Antibody Fv design against acyl carrier protein

The target was an acyl carrier protein from Pseudomonadota: MEKHQIFSIVTENIKTVLPFLKDHKFNDSDRLVDLGANSVDRVEIVAMTLEDIALHLPLLETSSANNLGELVDFLHAKI

The starting Fv, with its heavy (H:) and light (L:) chains each numbered sequentially, was: VH: EVQLLESGGGLVQPGGSLRLSCAASGFIERIPMLNWVRQAPGKGLEWVSSILAAIGLTYYADSVKGRFTISRDNSKNTLYLQMNSLRAEDTAVYYCAGLDSIVEKDVWGQGTTVTVSS VL: DIQMTQSPSSLSASVGDRVTITCRSSQRISKRLNWYQQKPGKAPKLLIFVASILESGVPSRFRGSGSETDFTLTISGLQPEDSATYYCQQDFDVPFTFGGGTKVEIK

Predicted structure:
Amino acid sequence: MEKHQIFSIVTENIKTVLPFLKDHKFNDSDRLVDLGANSVDRVEIVAMTLEDIALHLPLLETSSANNLGELVDFLHAKI
Amino acid sequence: EVQLLESGGGLVQPGGSLRLSCAASGFIERIPMLNWVRQAPGKGLEWVSSILAAIGLTYYADSVKGRFTISRDNSKNTLYLQMNSLRAEDTAVYYCAGLDSIVEKDVWGQGTTVTVSS
Amino acid sequence: DIQMTQSPSSLSASVGDRVTITCRSSQRISKRLNWYQQKPGKAPKLLIFVASILESGVPSRFRGSGSETDFTLTISGLQPEDSATYYCQQDFDVPFTFGGGTKVEIK
């Protein structure tokens, strides 16, 4: 699975959890906190993404990622 | 912990303009989504506008769209609401509010009163 | 727009009573539902977010439940200081609409 496919999965899950972002053009530098996500939203988005890419790891391991690009890089490295 | 304080309310005639300010006691960038919520006398709460300042998205209630402009100045730790073409139905207490993303706690100011009357 | 229908519009109850307030959305909003308490002359205070999570410092007698379209706020063991107006609000999609409010009075 390529990085751009993971990025698409992440951004679709963001729009599912936070529909007010449906018209936002996402990029690697976006941070979930800057998109209006609280800690519950972040957990939900990451959990949905892990399920979608069939990756089993503790959610806390993703907490070091500071933006969408870092999150995608981390997830891609773990597949 | 951020505290919010609104100011700039007052008496204004219909068709007039007013700018509300919401000053933060800490770094306002800790609150990535800032909101204006109003309450007409004896009425319920009505969401007015929101800003995600870092990514440049703004949102408005249909009742104020085209007349009100939300903006944020991080260097001044201040949220603004520019209100133009004011109407009697804009008479309300205006609150600013948001989630402090560091302590994950909802923060509200005490409100500022806008009265639109001839 | 997502309409939030809150009921009852007012109620009167005694100290120690269990009070239930309901909020219904016109479409599915997952669990993105907040409950606010407002006392006269004061700003609203968040009690519950994500339908069921208590805000820091809120007494455990407050409980939120529900998902999608039907939500409840329950106060178990009503106290004199709980005399206030309660609002639900969805923050799922803009406009972030509020319910009409429920005024709770102590007999």

All structures and effects described here came from computational prediction, and none was confirmed by experiment.

The replacement H:E104D, in CDR-H3, was predicted to improve binding greatly. Both the glutamate and the shorter aspartate only grazed Ser39, in a helix of the target, so the contacts did not explain the size of the gain. This mutant became the best design so far.

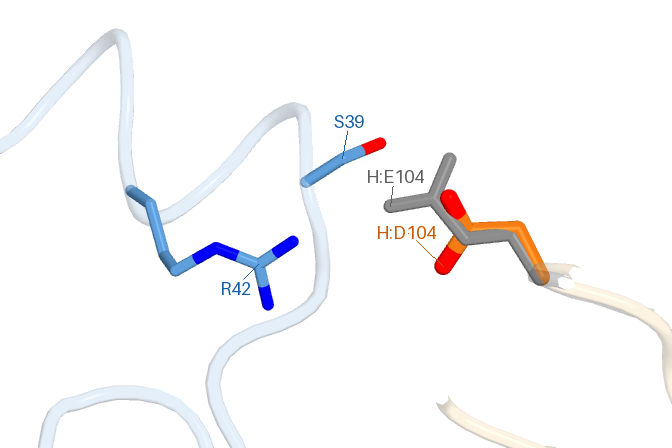
H:E104D near target Ser39 and Arg42, with the old side chain in gray, the new one in orange and target residues in blue. Dashes in these pictures mark polar contacts in a single prediction; a bond that most other predictions lack is treated as absent in the text.

In CDR-H1, H:M33F came out behind in the prediction. H:Met33 had rested against Phe20 in a target loop, and phenylalanine kept that contact while also reaching Gly36. A rigid ring may have fitted this space less well than the flexible methionine, which was retained.

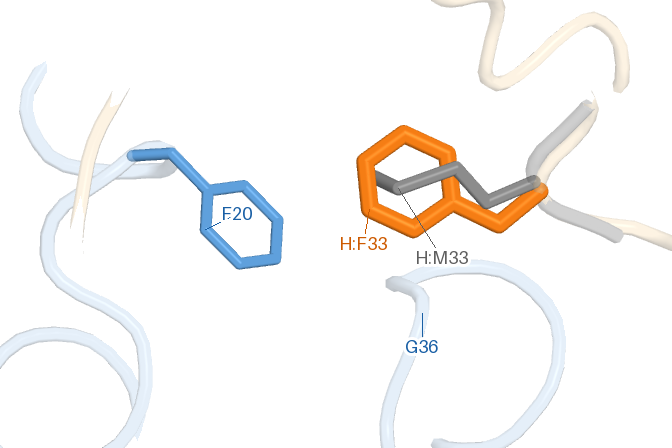
H:M33F with target Phe20 and Gly36.

H:L52V, in CDR-H2, was computed to be unfavorable. Leucine had spanned the target's Phe20 and Leu35, whereas the shorter valine reached only Leu35. H:Pro32 gained contact with target Asp34, but L:Asp93 lost its hydrogen bond to the Phe20 backbone. Leucine's extra reach probably mattered, and it stayed.

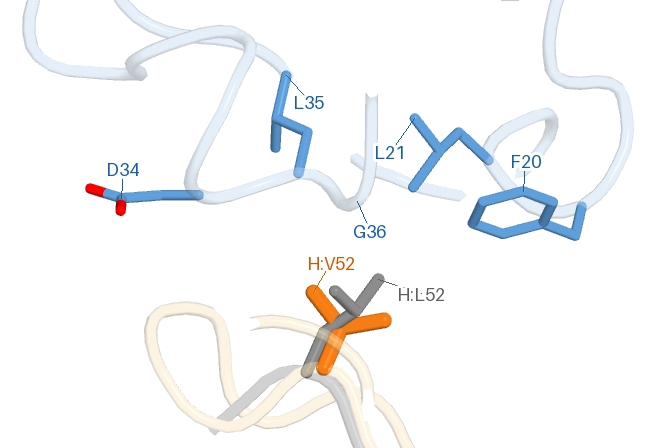
H:L52V with target Phe20, Leu21, Asp34, Leu35 and Gly36.

Removing the same side chain with H:L52G gave a large predicted loss and was rejected. Glycine made no lasting contact and the pose shifted, taking H:Ala54 off target Asp34 and H:Ile55 off His24 and Leu35. This suggested that the leucine helped seat the whole of CDR-H2.

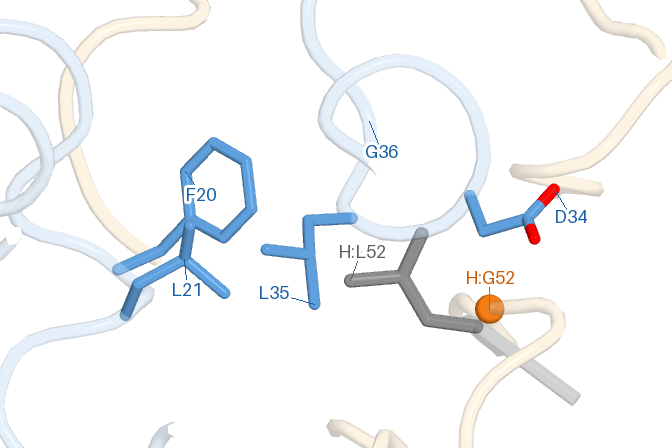
H:L52G with target Phe20, Leu21, Asp34, Leu35 and Gly36.

Further along CDR-H2, H:I55Q was predicted to impair binding. Isoleucine had lain against the target's His24 and Leu35, while the polar glutamine merely brushed Asn27 and Asp30. H:Ala53 picked up target Asp34, but H:Leu52 let go of Phe20. The loss of nonpolar packing was a likely cause, and isoleucine was kept.

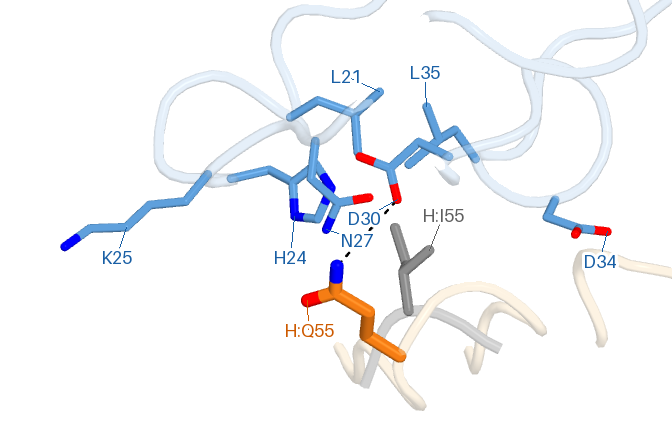
H:I55Q with target residues including His24, Asn27, Asp30 and Leu35.

H:I102P, in CDR-H3, was predicted to be helpful. Neither residue held a contact with the target, but nearby H:Asp104 now formed a hydrogen bond to target Ser39. Proline restricts the backbone, so it may have steadied the loop in a shape that presented the aspartate well. The replacement joined H:E104D in the best design so far.

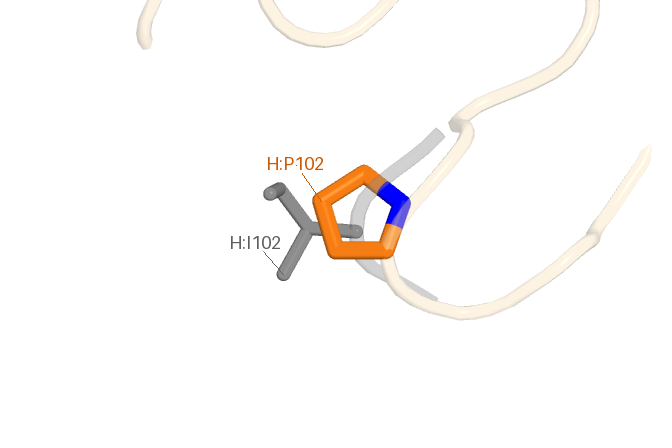
H:I102P, with no target residue close enough to be drawn.

The CDR-L3 mutant L:D93W came out behind in the prediction and was dropped. Aspartate had touched target Pro19 and formed a salt bridge with Lys22, whereas tryptophan lay against both without pairing with the charge. H:Pro32 gained contact with target Asp34, and H:Asp104 packed against Ser39 and bonded to its backbone, but H:Leu52 lost Phe20. The bulky ring may have disturbed the fit around this target loop.

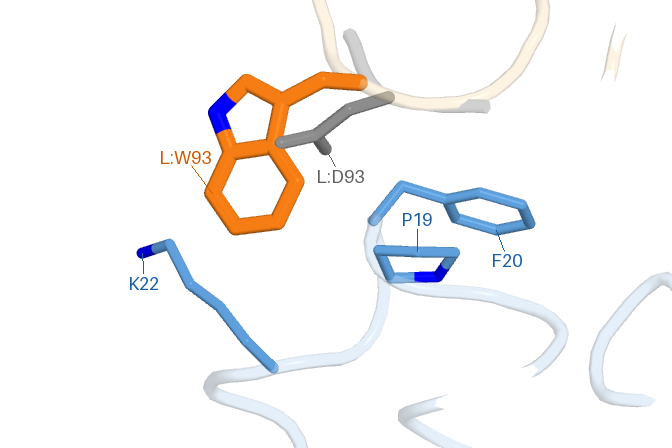
L:D93W with target Pro19, Phe20 and Lys22.

A predicted loss followed from H:I55P. Proline gave up the isoleucine's contacts with target His24 and Leu35, and H:Leu52 again came away from Phe20. The binder engaged target Asp34 more closely, through H:Pro32, H:Ala53 and a hydrogen bond between its backbone and that of H:Ala54. This apparently did not make up for the missing packing, so isoleucine remained.

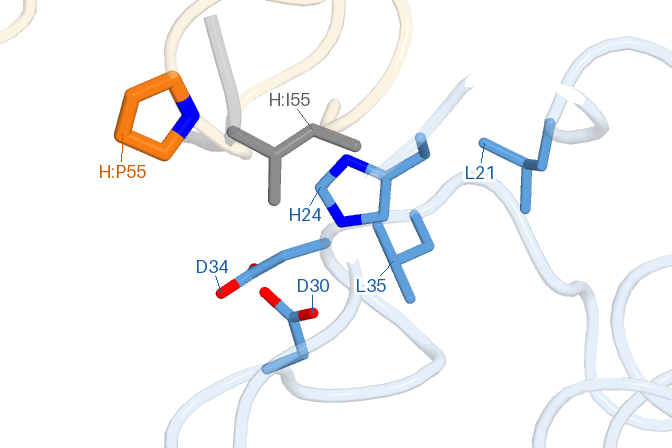
H:I55P with target Leu21, His24, Asp30, Asp34 and Leu35.

When H:M33F was tried again, now with H:Pro102 present, it was computed to be strongly unfavorable. Phenylalanine touched target Phe20, just as methionine did, but this time did not reach Gly36. The contacts did not account for so large a loss, though methionine was preferred in both backgrounds and was kept.

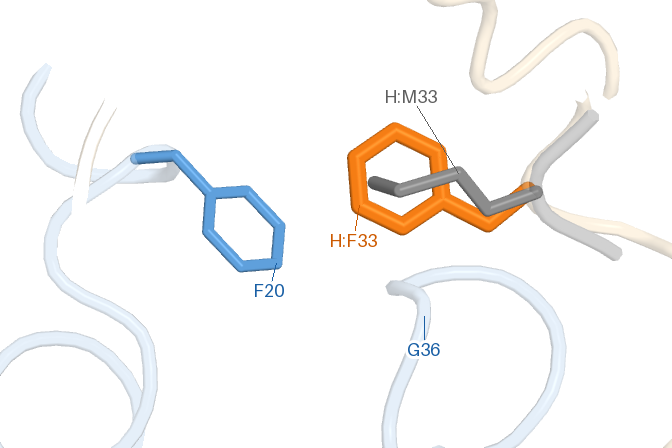
H:M33F in the H:Pro102 background, with target Phe20 and Gly36.

H:L52Q was predicted to be very harmful and was discarded. Glutamine still lay against target Leu35 and added a hydrogen bond to its backbone, but lacked the leucine's contact with Phe20. Like valine and glycine, it failed to bridge these hydrophobic side chains, and a polar amide was probably a poor match for the space between them.

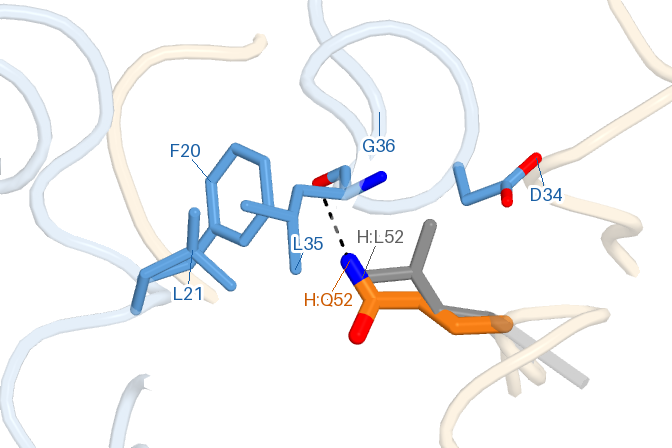
H:L52Q with target Phe20, Leu21, Asp34, Leu35 and Gly36.

The aromatic replacement H:I55Y was computed to be unfavorable. Tyrosine kept the contacts with target His24 and Leu35, extended to Asp30 and Asp34, and formed a hydrogen bond to the Arg31 backbone. H:Pro32 also met Asp34. However, H:Leu52 lost Phe20, as it had with glutamine and proline at H:55. Isoleucine was retained, and its advantage may have lain in filling its own site without unsettling that neighbor.

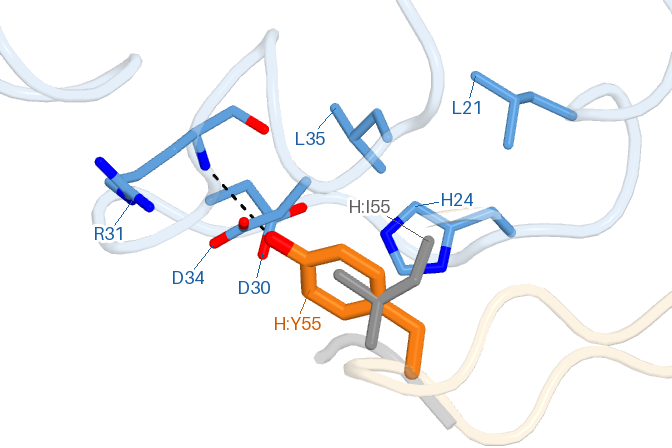
H:I55Y with target Leu21, His24, Asp30, Arg31, Asp34 and Leu35.

In CDR-L1, L:R32S was predicted to impair binding and was not kept. Arginine had formed a salt bridge with Asp41 in a target helix, while the short, neutral serine made no stable contact. New packing of H:Pro32 on target Asp34 and of L:Val94 on Phe20 evidently did not compensate for the lost charge pair.

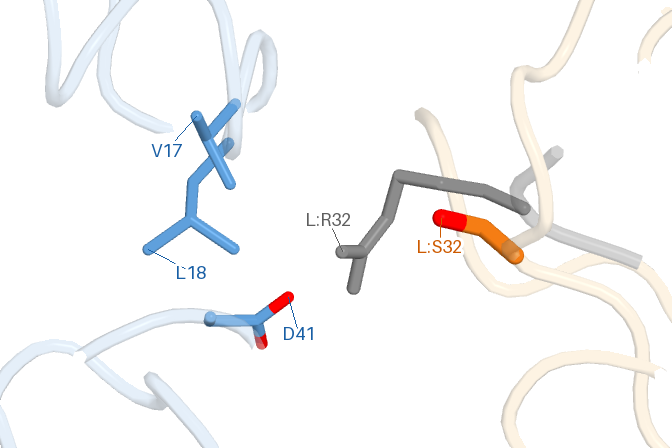
L:R32S with target Val17, Leu18 and Asp41.

H:A54Y, in CDR-H2, came out far behind in the prediction. The small alanine had sat against target Asp34, but tyrosine found no lasting partner, and H:Leu52 lost its contact with Leu35. There was probably too little room for a ring where the loop met this helix, and alanine stayed.

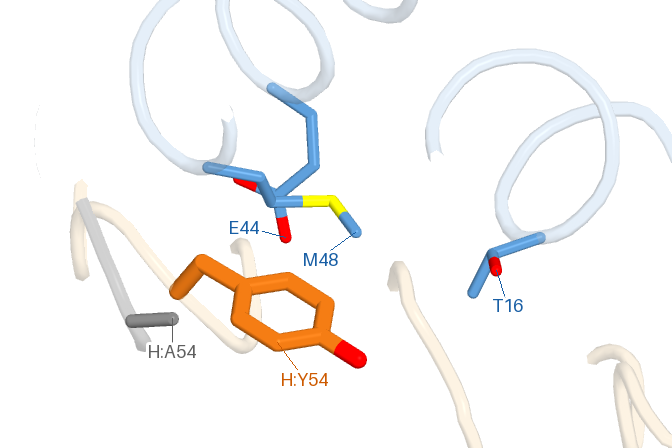
H:A54Y with target Thr16, Glu44 and Met48, the previous binder superimposed on the mutant's pose.

The CDR-H1 replacement H:E29S was predicted to be harmful, so glutamate was kept. Neither side chain was in sustained contact with the target, and the contacts offered no explanation. An effect on loop shape or longer-range electrostatics was possible.

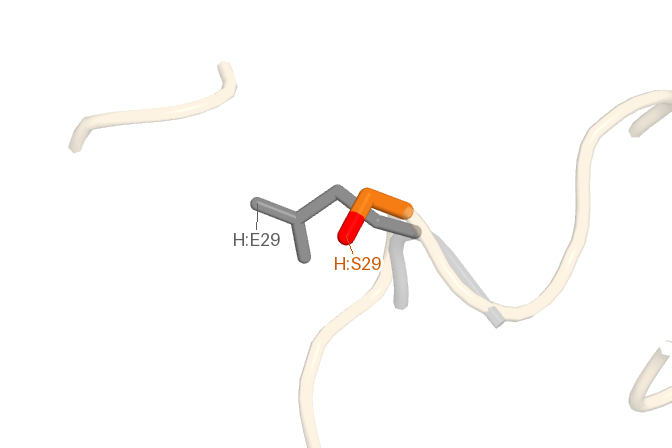
H:E29S, with no target residue near enough to be shown.

L:R32K brought a predicted gain. Lysine preserved the salt bridge with target Asp41 and added a hydrogen bond to the backbone of Val17. L:Val94 also came to rest on Phe20, but it had done so with serine too, so that alone was unlikely to be the reason. The compact ammonium group seemed better placed than arginine's broad guanidinium to serve both partners. It was carried into the best design so far.

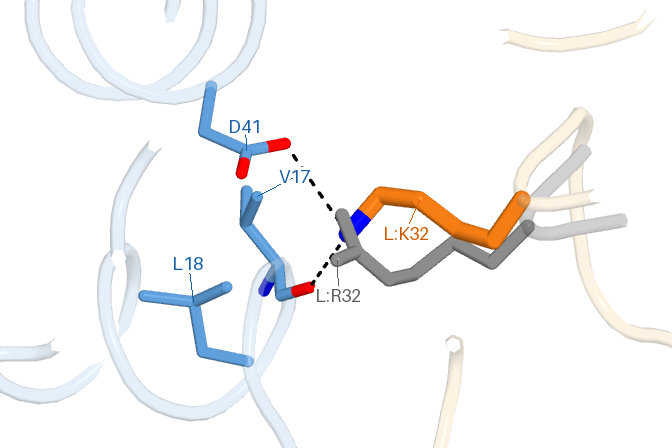
L:R32K with target Val17, Leu18 and Asp41.

H:L57M, in CDR-H2, was predicted to be harmless but no better. Leucine had packed against target His24, whereas methionine only skimmed His24 and Phe20. The position appeared to tolerate looser contact from another nonpolar side chain. Leucine was left in place.

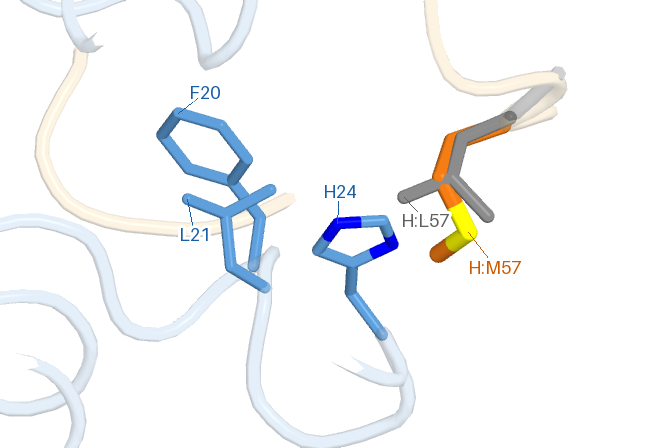
H:L57M with target Phe20, Leu21 and His24.

The charge reversal L:D93K was computed to be about neutral and was not adopted. In this background the aspartate touched target Pro19 and bonded to the Phe20 backbone, with no salt bridge to Lys22. Lysine kept only the Pro19 contact, and L:Val94 lost Phe20. A negative charge therefore seemed dispensable here, which suggested that tryptophan's earlier loss owed more to its bulk.

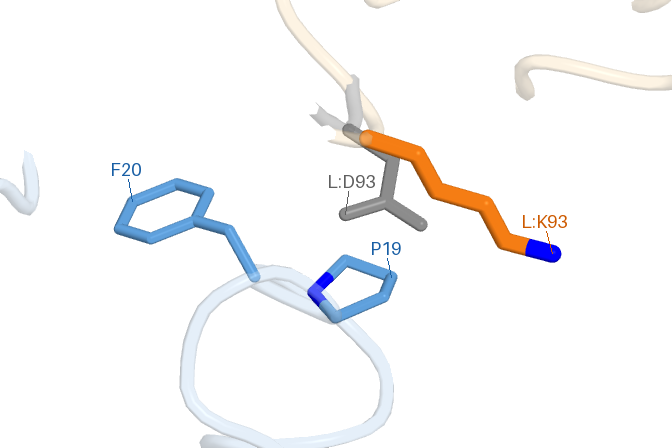
L:D93K with target Pro19 and Phe20.

The best design overall combined H:E104D, H:I102P and L:R32K, and came out far ahead of the start in the prediction, with a confidently modelled interface. Its sequence was: VH: EVQLLESGGGLVQPGGSLRLSCAASGFIERIPMLNWVRQAPGKGLEWVSSILAAIGLTYYADSVKGRFTISRDNSKNTLYLQMNSLRAEDTAVYYCAGLDSPVDKDVWGQGTTVTVSS VL: DIQMTQSPSSLSASVGDRVTITCRSSQRISKKLNWYQQKPGKAPKLLIFVASILESGVPSRFRGSGSETDFTLTISGLQPEDSATYYCQQDFDVPFTFGGGTKVEIK

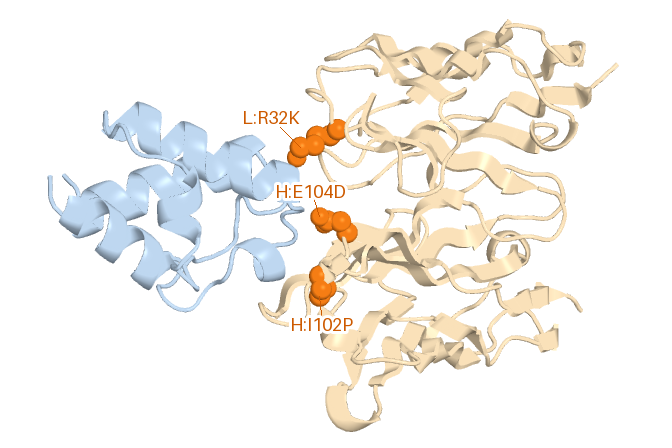
The final complex, with the target in pale blue, the binder in pale orange and side chains that differ from the start as orange spheres.

The predictions favored a binder that enclosed the target's Phe20 and covered Leu35 with well-fitted nonpolar side chains. H:Met33, H:Leu52, H:Tyr59, L:Val94 and L:Phe96 surrounded Phe20, with H:Tyr59 also bonding to its backbone, while L:Phe92 and L:Asp93 lay against Pro19. Among the residues tried, the preferences were flexible methionine at H:33, leucine at H:52 to span Phe20 and Leu35, small alanine at H:54 against Asp34, and isoleucine at H:55 over His24 and Leu35. H:57 accepted leucine or methionine, and L:93 aspartate or lysine.

On the polar side, the predictions favored a positive charge at L:32 for target Asp41, preferably lysine, which also reached the Val17 backbone. They also favored aspartate at H:104 beside target Ser39, with proline at H:102 possibly holding it in place. The changes to avoid were aromatic rings at H:33, H:54, H:55 and L:93, shorter or polar side chains at H:52 and H:55, and serine in place of the charged residue at L:32 or H:29. Extra contacts or hydrogen bonds did not bring a predicted gain when they came at the expense of the packing between H:Leu52 and target Phe20.